Substitutions in a minibinder against a Megasphaera elsdenii RAMP protein

The binder covered a patch of helices and loops on the RAMP superfamily CRISPR-associated protein of Megasphaera elsdenii, where aromatic and aliphatic side chains lay alongside acidic ones. All structures and outcomes below were predicted by modelling, and none was tested experimentally.

Target sequence: MGKVTVTIKTLSPLHLGSGQENIIVDSDVVHDQYGMPYFPAKRFRGALYESALELAEMGAGREALTVDNINTFFGRNTSSENALRISNFYLTDEGASYESLCDQWKYLQHEYSELLTPEDVLSVYTTMRYYTSIHPENGVALYGSLHTMRVVKKGTVFQGTIEWDHDVFDLPSVDVAYQKDTGKKEKKSHQKRSYRKKTYRKKADKSQTKSHTEEIIELMLANLRFVGTKRNRGLGAIRCEIK

Starting binder sequence: MKKKKNPFAILFNNKLDKLEKELDKKGKFDKKLFKKIKELKELVKYFKNKEMTDDELDDLAKELKKVYEEIKKLD

The two are predicted to dock like this:
């Protein structure tokens, strides 16, 4: 089991769509009740899972980084998804924690509620992107087609945690040990027996368990470079790091 | 020395800009209120790259509220 603190830094403006419109913008971003944008745990979990699958497909040179092990780690092949717990990722500022910022925003909005609103706070951390629909026949902007999208500013840092109960990636590979120890050759009958051994696992060494799982998480984070749809080119570049 | 952006100064400046625009839209030239808004903007600019104490935050918010209330009284 283990726990790491992770930072997400935006390298380009980021649109984490809430799926909602309002009077001010056509496409809004996920934010809390105080107007502070955050990175939802569910969105990050999905992005991290896709990063892991990409690494497995690429044959990243890690024996334990397989689709089966990824699915076990993320709880997709079992009855419990709670073995991997990913928090929401909240704003952090150099010199001030999210908790400190949140307390100050809460105070201001409580004491000056008619004056200072969550929309005012949101405008501190976001900016507007404008775009138009183009008439397909002549390339001219369609009348009334100006659209607005709220995006989190470049250089914004979010912080959260990844916690896991099971060190799935740290289990000794019986297939690897079996291959090295048996002098395994291209004998077809022995290949059948080696194939069947994939159904059992050994108890991992405690020190080895901690090292391997965290290393694989670092690879997943390093490979997670973009979030959002492909239609938002120029948006959603991120850098994730274990703190 | 690296300068730290103050998010509260950004908030206050944005709000003062909105209040100035609202006062202008009411079409009443209130020289005293416009002057007060300009003075507050300069004070906020001083805090642009500086931390504010809780007392400084509260004092600025109180002054902003006074301007807001005076503008609301103008129909």

The 75-residue binder faced this surface with helix 1 (including positions 7 to 18) and helix 3 (including 54 to 69). Residues numbered 93 or higher belong to the target. Each mutant was made from, and compared with, the running best, initially the starting design.

1. F8L, A61Q and E69A replaced binder residues that rested against target L101, Q104, W105 and L108 (F8), touched Y112 (A61) and lay near the like-charged E114 (E69). They rendered the binder far less potent in the prediction. No reliable binding arrangement emerged, so the cause could not be traced, although a smaller residue at 8 and a larger one at 61 may both have fitted poorly.

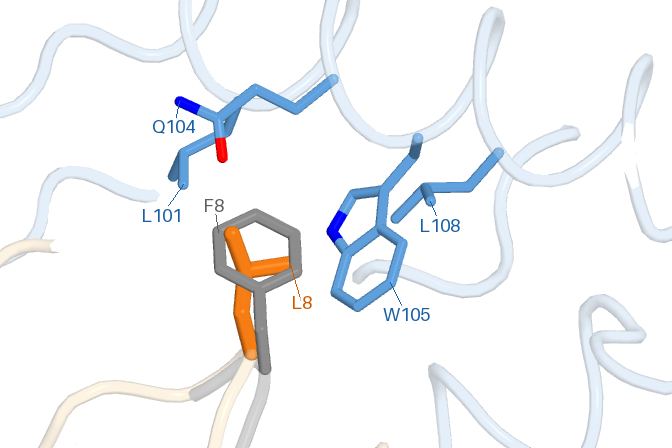
F8L beside target L101, Q104, W105 and L108, with the old side chain gray, the new one orange and target residues blue. Throughout, dashed lines are the polar contacts of just the one model drawn; a bond that most other predictions lack is treated as absent in the text.

2. P7E, I10S and L11F altered helix 1, where P7 grazed target D93, L101, W105, V124 and Y125, I10 contacted V124, and L11 lay against W105, L116, D120 and V124. As a result, predicted affinity decreased sharply. E7 reached V124 and Y125 but sat near D93, S10 scarcely met V124, and F11 kept all the leucine's partners except V124. Charge repulsion and weaker apolar cover of V124 were plausible causes.

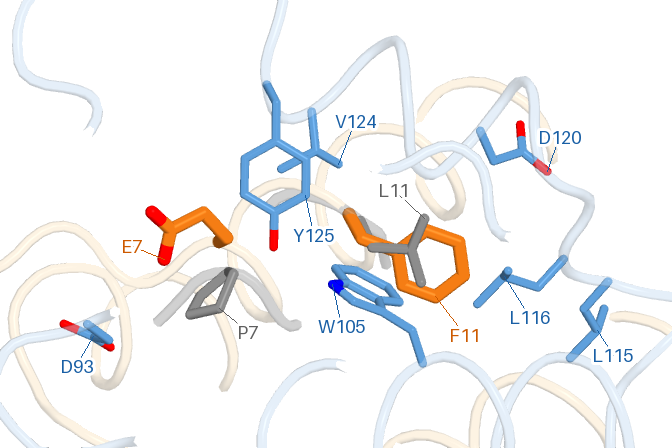
L11F and P7E with target D93, W105, L116, D120, V124 and Y125.

3. K2E, D54T and K62L changed two binder residues that only brushed the target (K2 at E94, D54 at Q104) and one that leaned on Y112. With these in place, the binder roughly matched the running best in predicted affinity and was not kept. E2 and T54 made no lasting contact, while L62 still met Y112, suggesting that a hydrocarbon chain sufficed there.

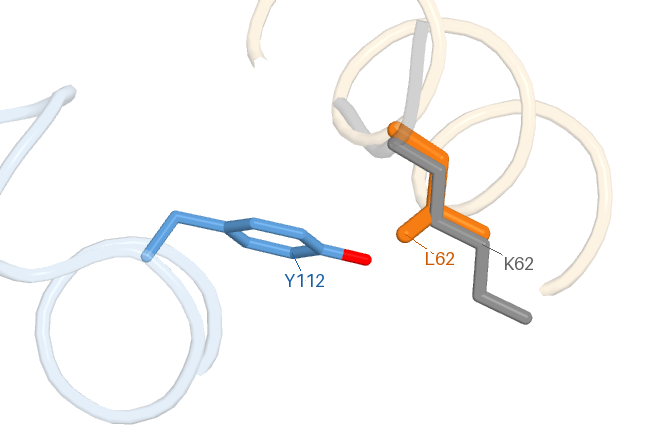
K62L beside target Y112.

4. P7K, K15Q and E69D replaced the lightly engaged proline, the glutamate near target E114, and a lysine that hydrogen-bonded to the L115 backbone and formed a salt bridge with D120. Modelled affinity fell. K7 paired with D93 and Q15 retained the hydrogen bond, but the bridge from 15 to D120 disappeared, D69 had no steady partner, and F8 left L101. The new ion pair apparently did not offset the losses.

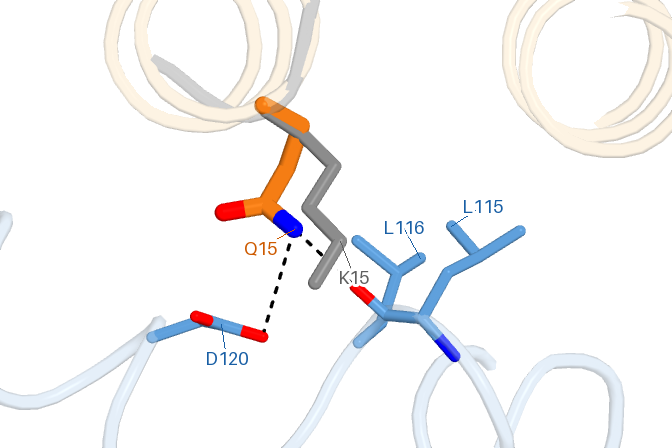
K15Q with target L115, L116 and D120.

5. F8I, N14I and A61K replaced the phenylalanine on the target's W105 patch, an asparagine grazing S123, and the alanine against Y112. They rendered the binder much less potent by prediction, and no dependable complex was obtained. As in mutant 1, a smaller residue at 8 accompanied a larger one at 61, so their effects could not be separated.

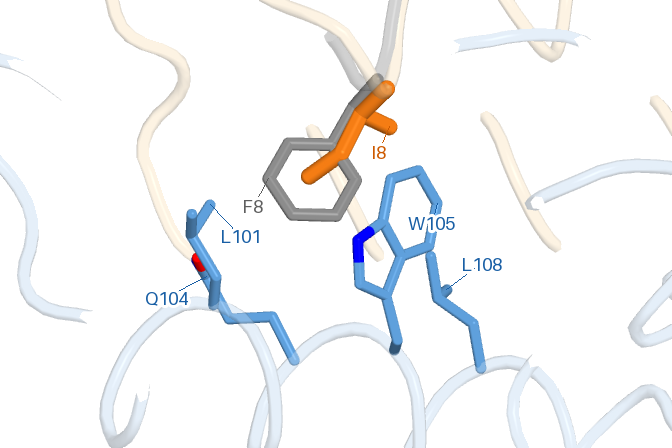
F8I, overlaid on the earlier design's pose, with target L101, Q104, W105 and L108.

6. P7W, F8R and Y68S affected the two binder residues near target L101 and W105, and a tyrosine that lay on E114 and L115 and hydrogen-bonded to the E114 backbone. As a result, computed affinity decreased. R8 barely reached Q104, S68 only skimmed L115, and K62 and K65 left Y112. W7 took up L101, Q104 and W105, perhaps partly standing in for the lost phenylalanine.

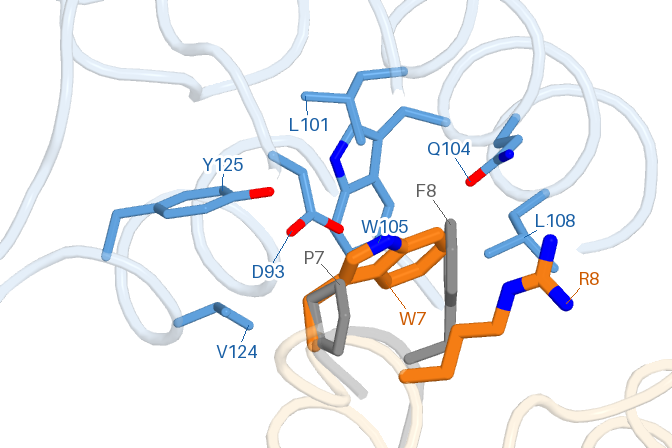
P7W and F8R with target L101, Q104, W105, L108, V124 and Y125.

7. F8N, L11Y and L57Y replaced both binder residues bearing on target W105 and a leucine against Q104. With these in place, the binder was predicted to underperform the running best by a wide margin. It found no well-defined position, possibly because an amide and a hydroxyl were poorly suited to burial against the apolar surface around W105.

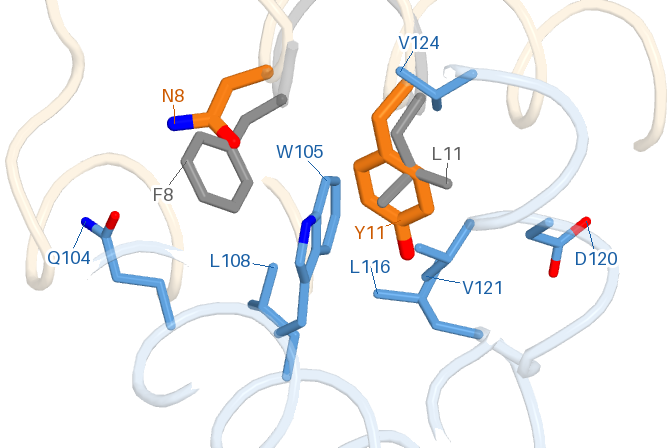
L11Y and F8N, overlaid on the earlier design's pose, with target W105, L108, L116, D120 and V124.

8. F8M, L11K and A61E again changed the binder's pair on target W105, together with the alanine on Y112. Predicted affinity fell steeply, and the model gave no trustworthy complex. Charges at 11 and 61 would probably have been costly to bury, since both positions faced largely apolar side chains.

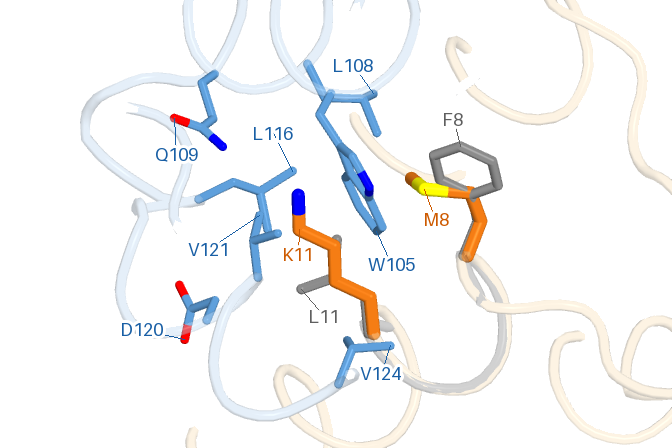
L11K and F8M, overlaid on the earlier design's pose, with target W105, L108, L116, D120 and V124.

9. F8M, I10Y and L11M replaced the three apolar binder residues covering target W105 and V124. They rendered the binder neither appreciably more nor less potent in the model, and were not kept. M8 held Q104 and W105, M11 preserved all the leucine's contacts, Y10 only brushed V124, and L57 gained L108. Flexible apolar chains thus seemed acceptable, implicating L11K or A61E more than F8M in mutant 8.

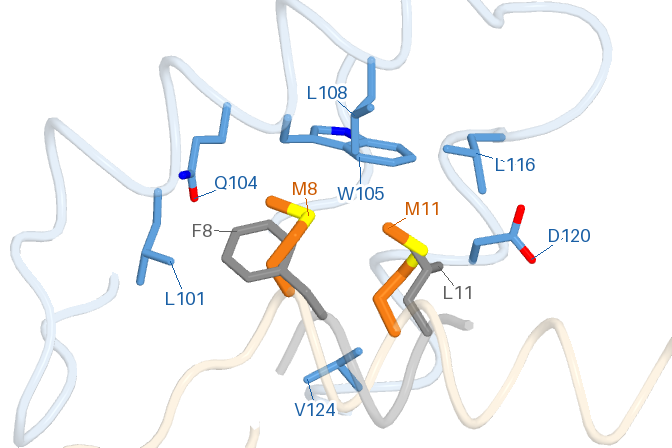
L11M and F8M with target L101, Q104, W105, L108, L116, D120 and V124.

10. F8L, K15N and A61M changed the binder's contacts with the target's W105 patch, with L115 and D120, and with Y112, respectively. As a result, expected affinity decreased greatly. L8 retained only W105, and N15 lost both the hydrogen bond and the salt bridge. M61 reached L108, Y112 and L116, but K62 and K65 left Y112, as though the added bulk had displaced helix 3.

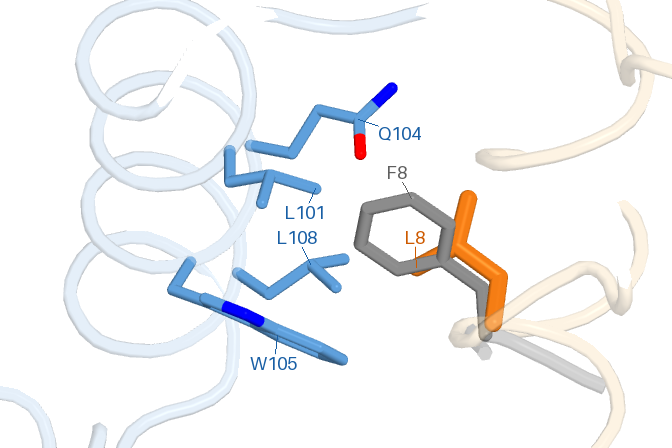
F8L with target L101, Q104, W105 and L108.

11. P7E, L11I and K18R replaced the proline near target D93, the leucine between W105 and V124, and a lysine salt-bridged to D120. With these in place, the binder was predicted to underperform the running best badly, and its placement was uncertain. P7E had also appeared in mutant 2, consistent with repulsion from D93, though branching at 11 might have contributed.

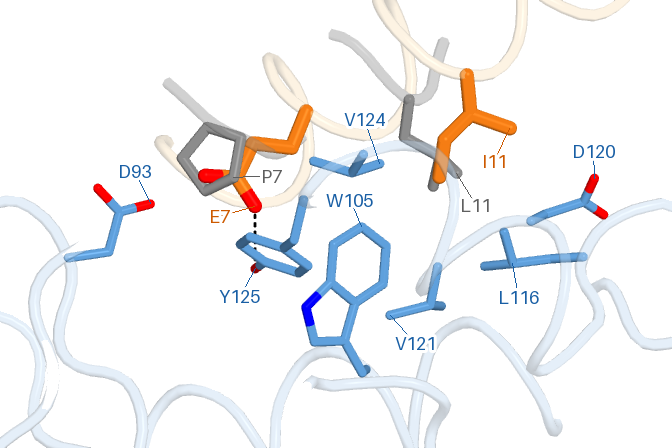
L11I and P7E with target D93, W105, L116, D120, V124 and Y125.

12. L64K, Y68S and E69R altered the end of helix 3, where L64 touched target L115, Y68 covered E114 and L115, and E69 lay near E114. Modelled affinity fell heavily, with no credible complex. Any attraction of R69 to E114 was presumably outweighed by losing the tyrosine or by placing a charge against L115.

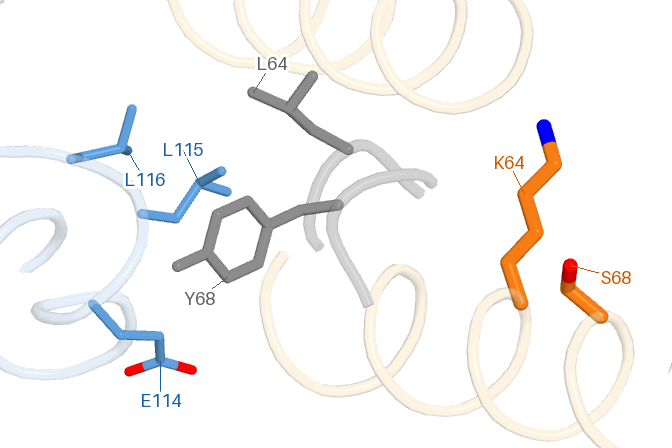
Y68S and L64K, overlaid on the earlier design's pose, with target E114, L115 and L116.

13. K4H, I10A and A61E replaced a binder loop lysine grazing target E94, the isoleucine on V124 and the alanine on Y112. They rendered the binder far less potent by prediction, and no firm arrangement was found. The recurrence of A61E from mutant 8 cast suspicion on that glutamate, although trimming residue 10 could also have uncovered V124.

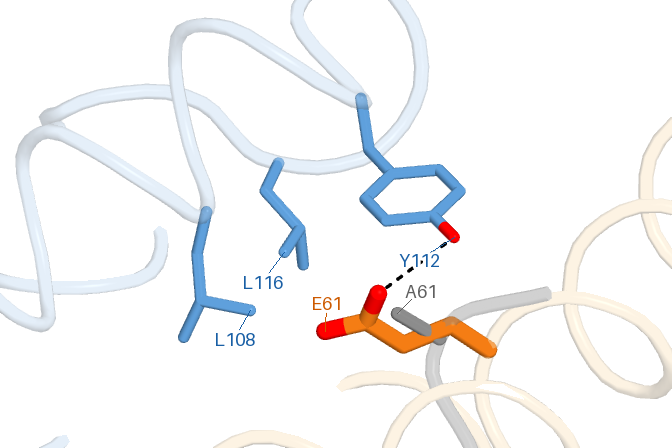
A61E with target L108, Y112 and L116.

14. K15W, A61L and Y68L replaced the binder residues hydrogen-bonded to the backbone of target L115 and E114, and the alanine on Y112. As a result, predicted affinity decreased markedly. Both hydrogen bonds and the bridge from 15 to D120 vanished. L61 gained L108, but K62 and K65 left Y112 and L64 left L115. Extra apolar bulk apparently neither replaced the polar contacts nor let helix 3 sit as before.

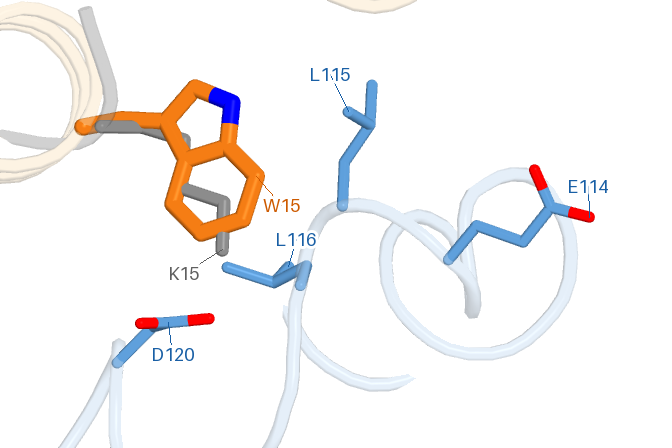
K15W with target E114, L115, L116 and D120.

15. I10V, L11F and L57I exchanged apolar binder residues lying on target V124, between W105 and V124, and on Q104, respectively. With these in place, the binder outperformed the running best in the prediction and replaced it. V10 held V124, F11 met W105, L116 and D120, and I57 added L108. D58 also settled against Y107 and K65 against L115, while K15 packed less closely. A better apolar fit was the likely reason, though no substitution was isolated. The result suggested that P7E or I10S, more than L11F, had hurt mutant 2.

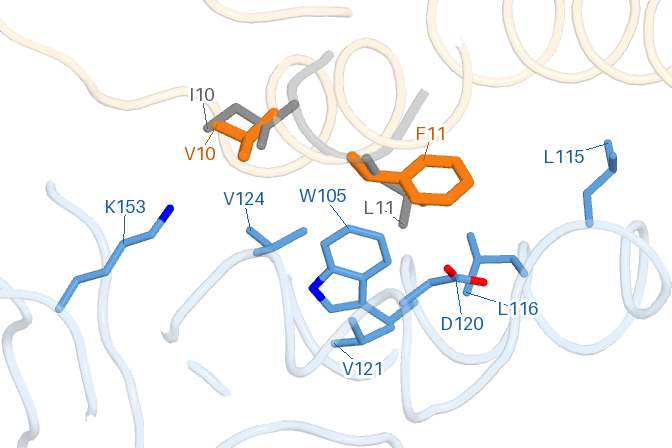
L11F and I10V with target W105, L116, D120 and V124.

16. D54P, K62R and L64S, added to mutant 15, changed binder residues that grazed target Q104, leaned on Y112 and touched L115, respectively. Predicted affinity rose, and all three were kept. Each new residue retained its predecessor's partner. Elsewhere, K15 regained its packing on L115 and D58 lay against Y112, but K65 and Y68 left L115 and E51 approached the like-charged D93. These mixed shifts did not clearly explain the gain.

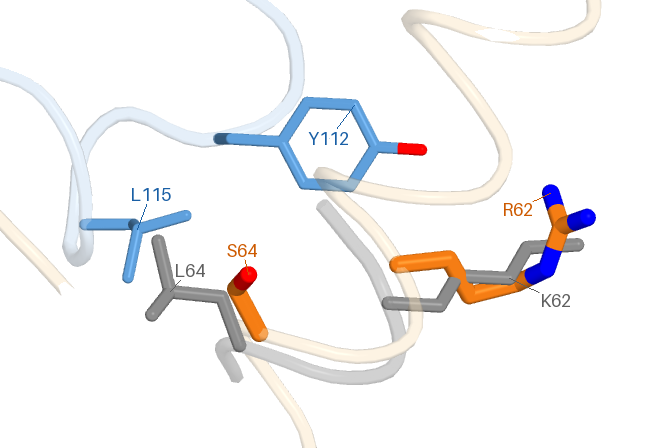
L64S and K62R with target Y112 and L115.

Mutant 16 was the best design overall, carrying I10V, L11F, D54P, L57I, K62R and L64S. It was predicted to bind far better than the starting design, with a confidently modelled interface.

Final binder sequence: MKKKKNPFAVFFNNKLDKLEKELDKKGKFDKKLFKKIKELKELVKYFKNKEMTPDEIDDLARESKKVYEEIKKLD

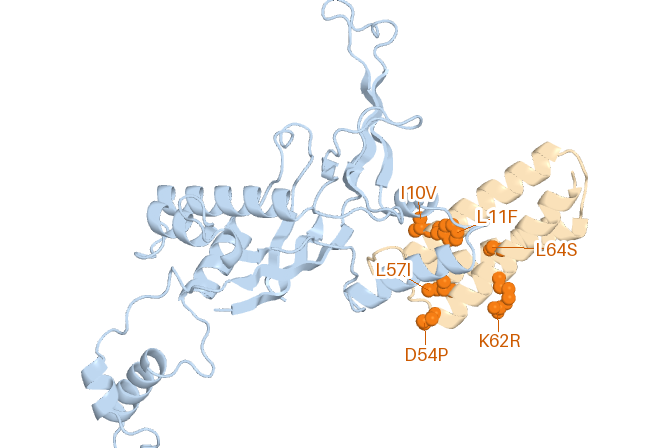
The whole final complex, with the target pale blue, the binder pale orange and side chains differing from the start as orange spheres.

The predictions favored apolar cover of target L101, W105, L108, L116 and V124, supplied by binder F8, V10, F11 and I57, with methionine tolerated at 8 and 11. Polar contacts bordered this core: K15 and K18 paired with target D120, K15 hydrogen-bonded to the L115 backbone, D58 hydrogen-bonded to Y107 and Y112, and K65 paired with E114. Target Y112 was best met by a small residue at 61 with long chains at 62 and 65, and E114 by tyrosine at 68, while serine sufficed at 64.

The predictions disfavored polar or charged residues at binder positions 8 and 11, glutamate at 7, serine or alanine at 10, anything tried larger than alanine at 61, and removal of K15 or Y68. Because substitutions always came in groups, these preferences remained inferences.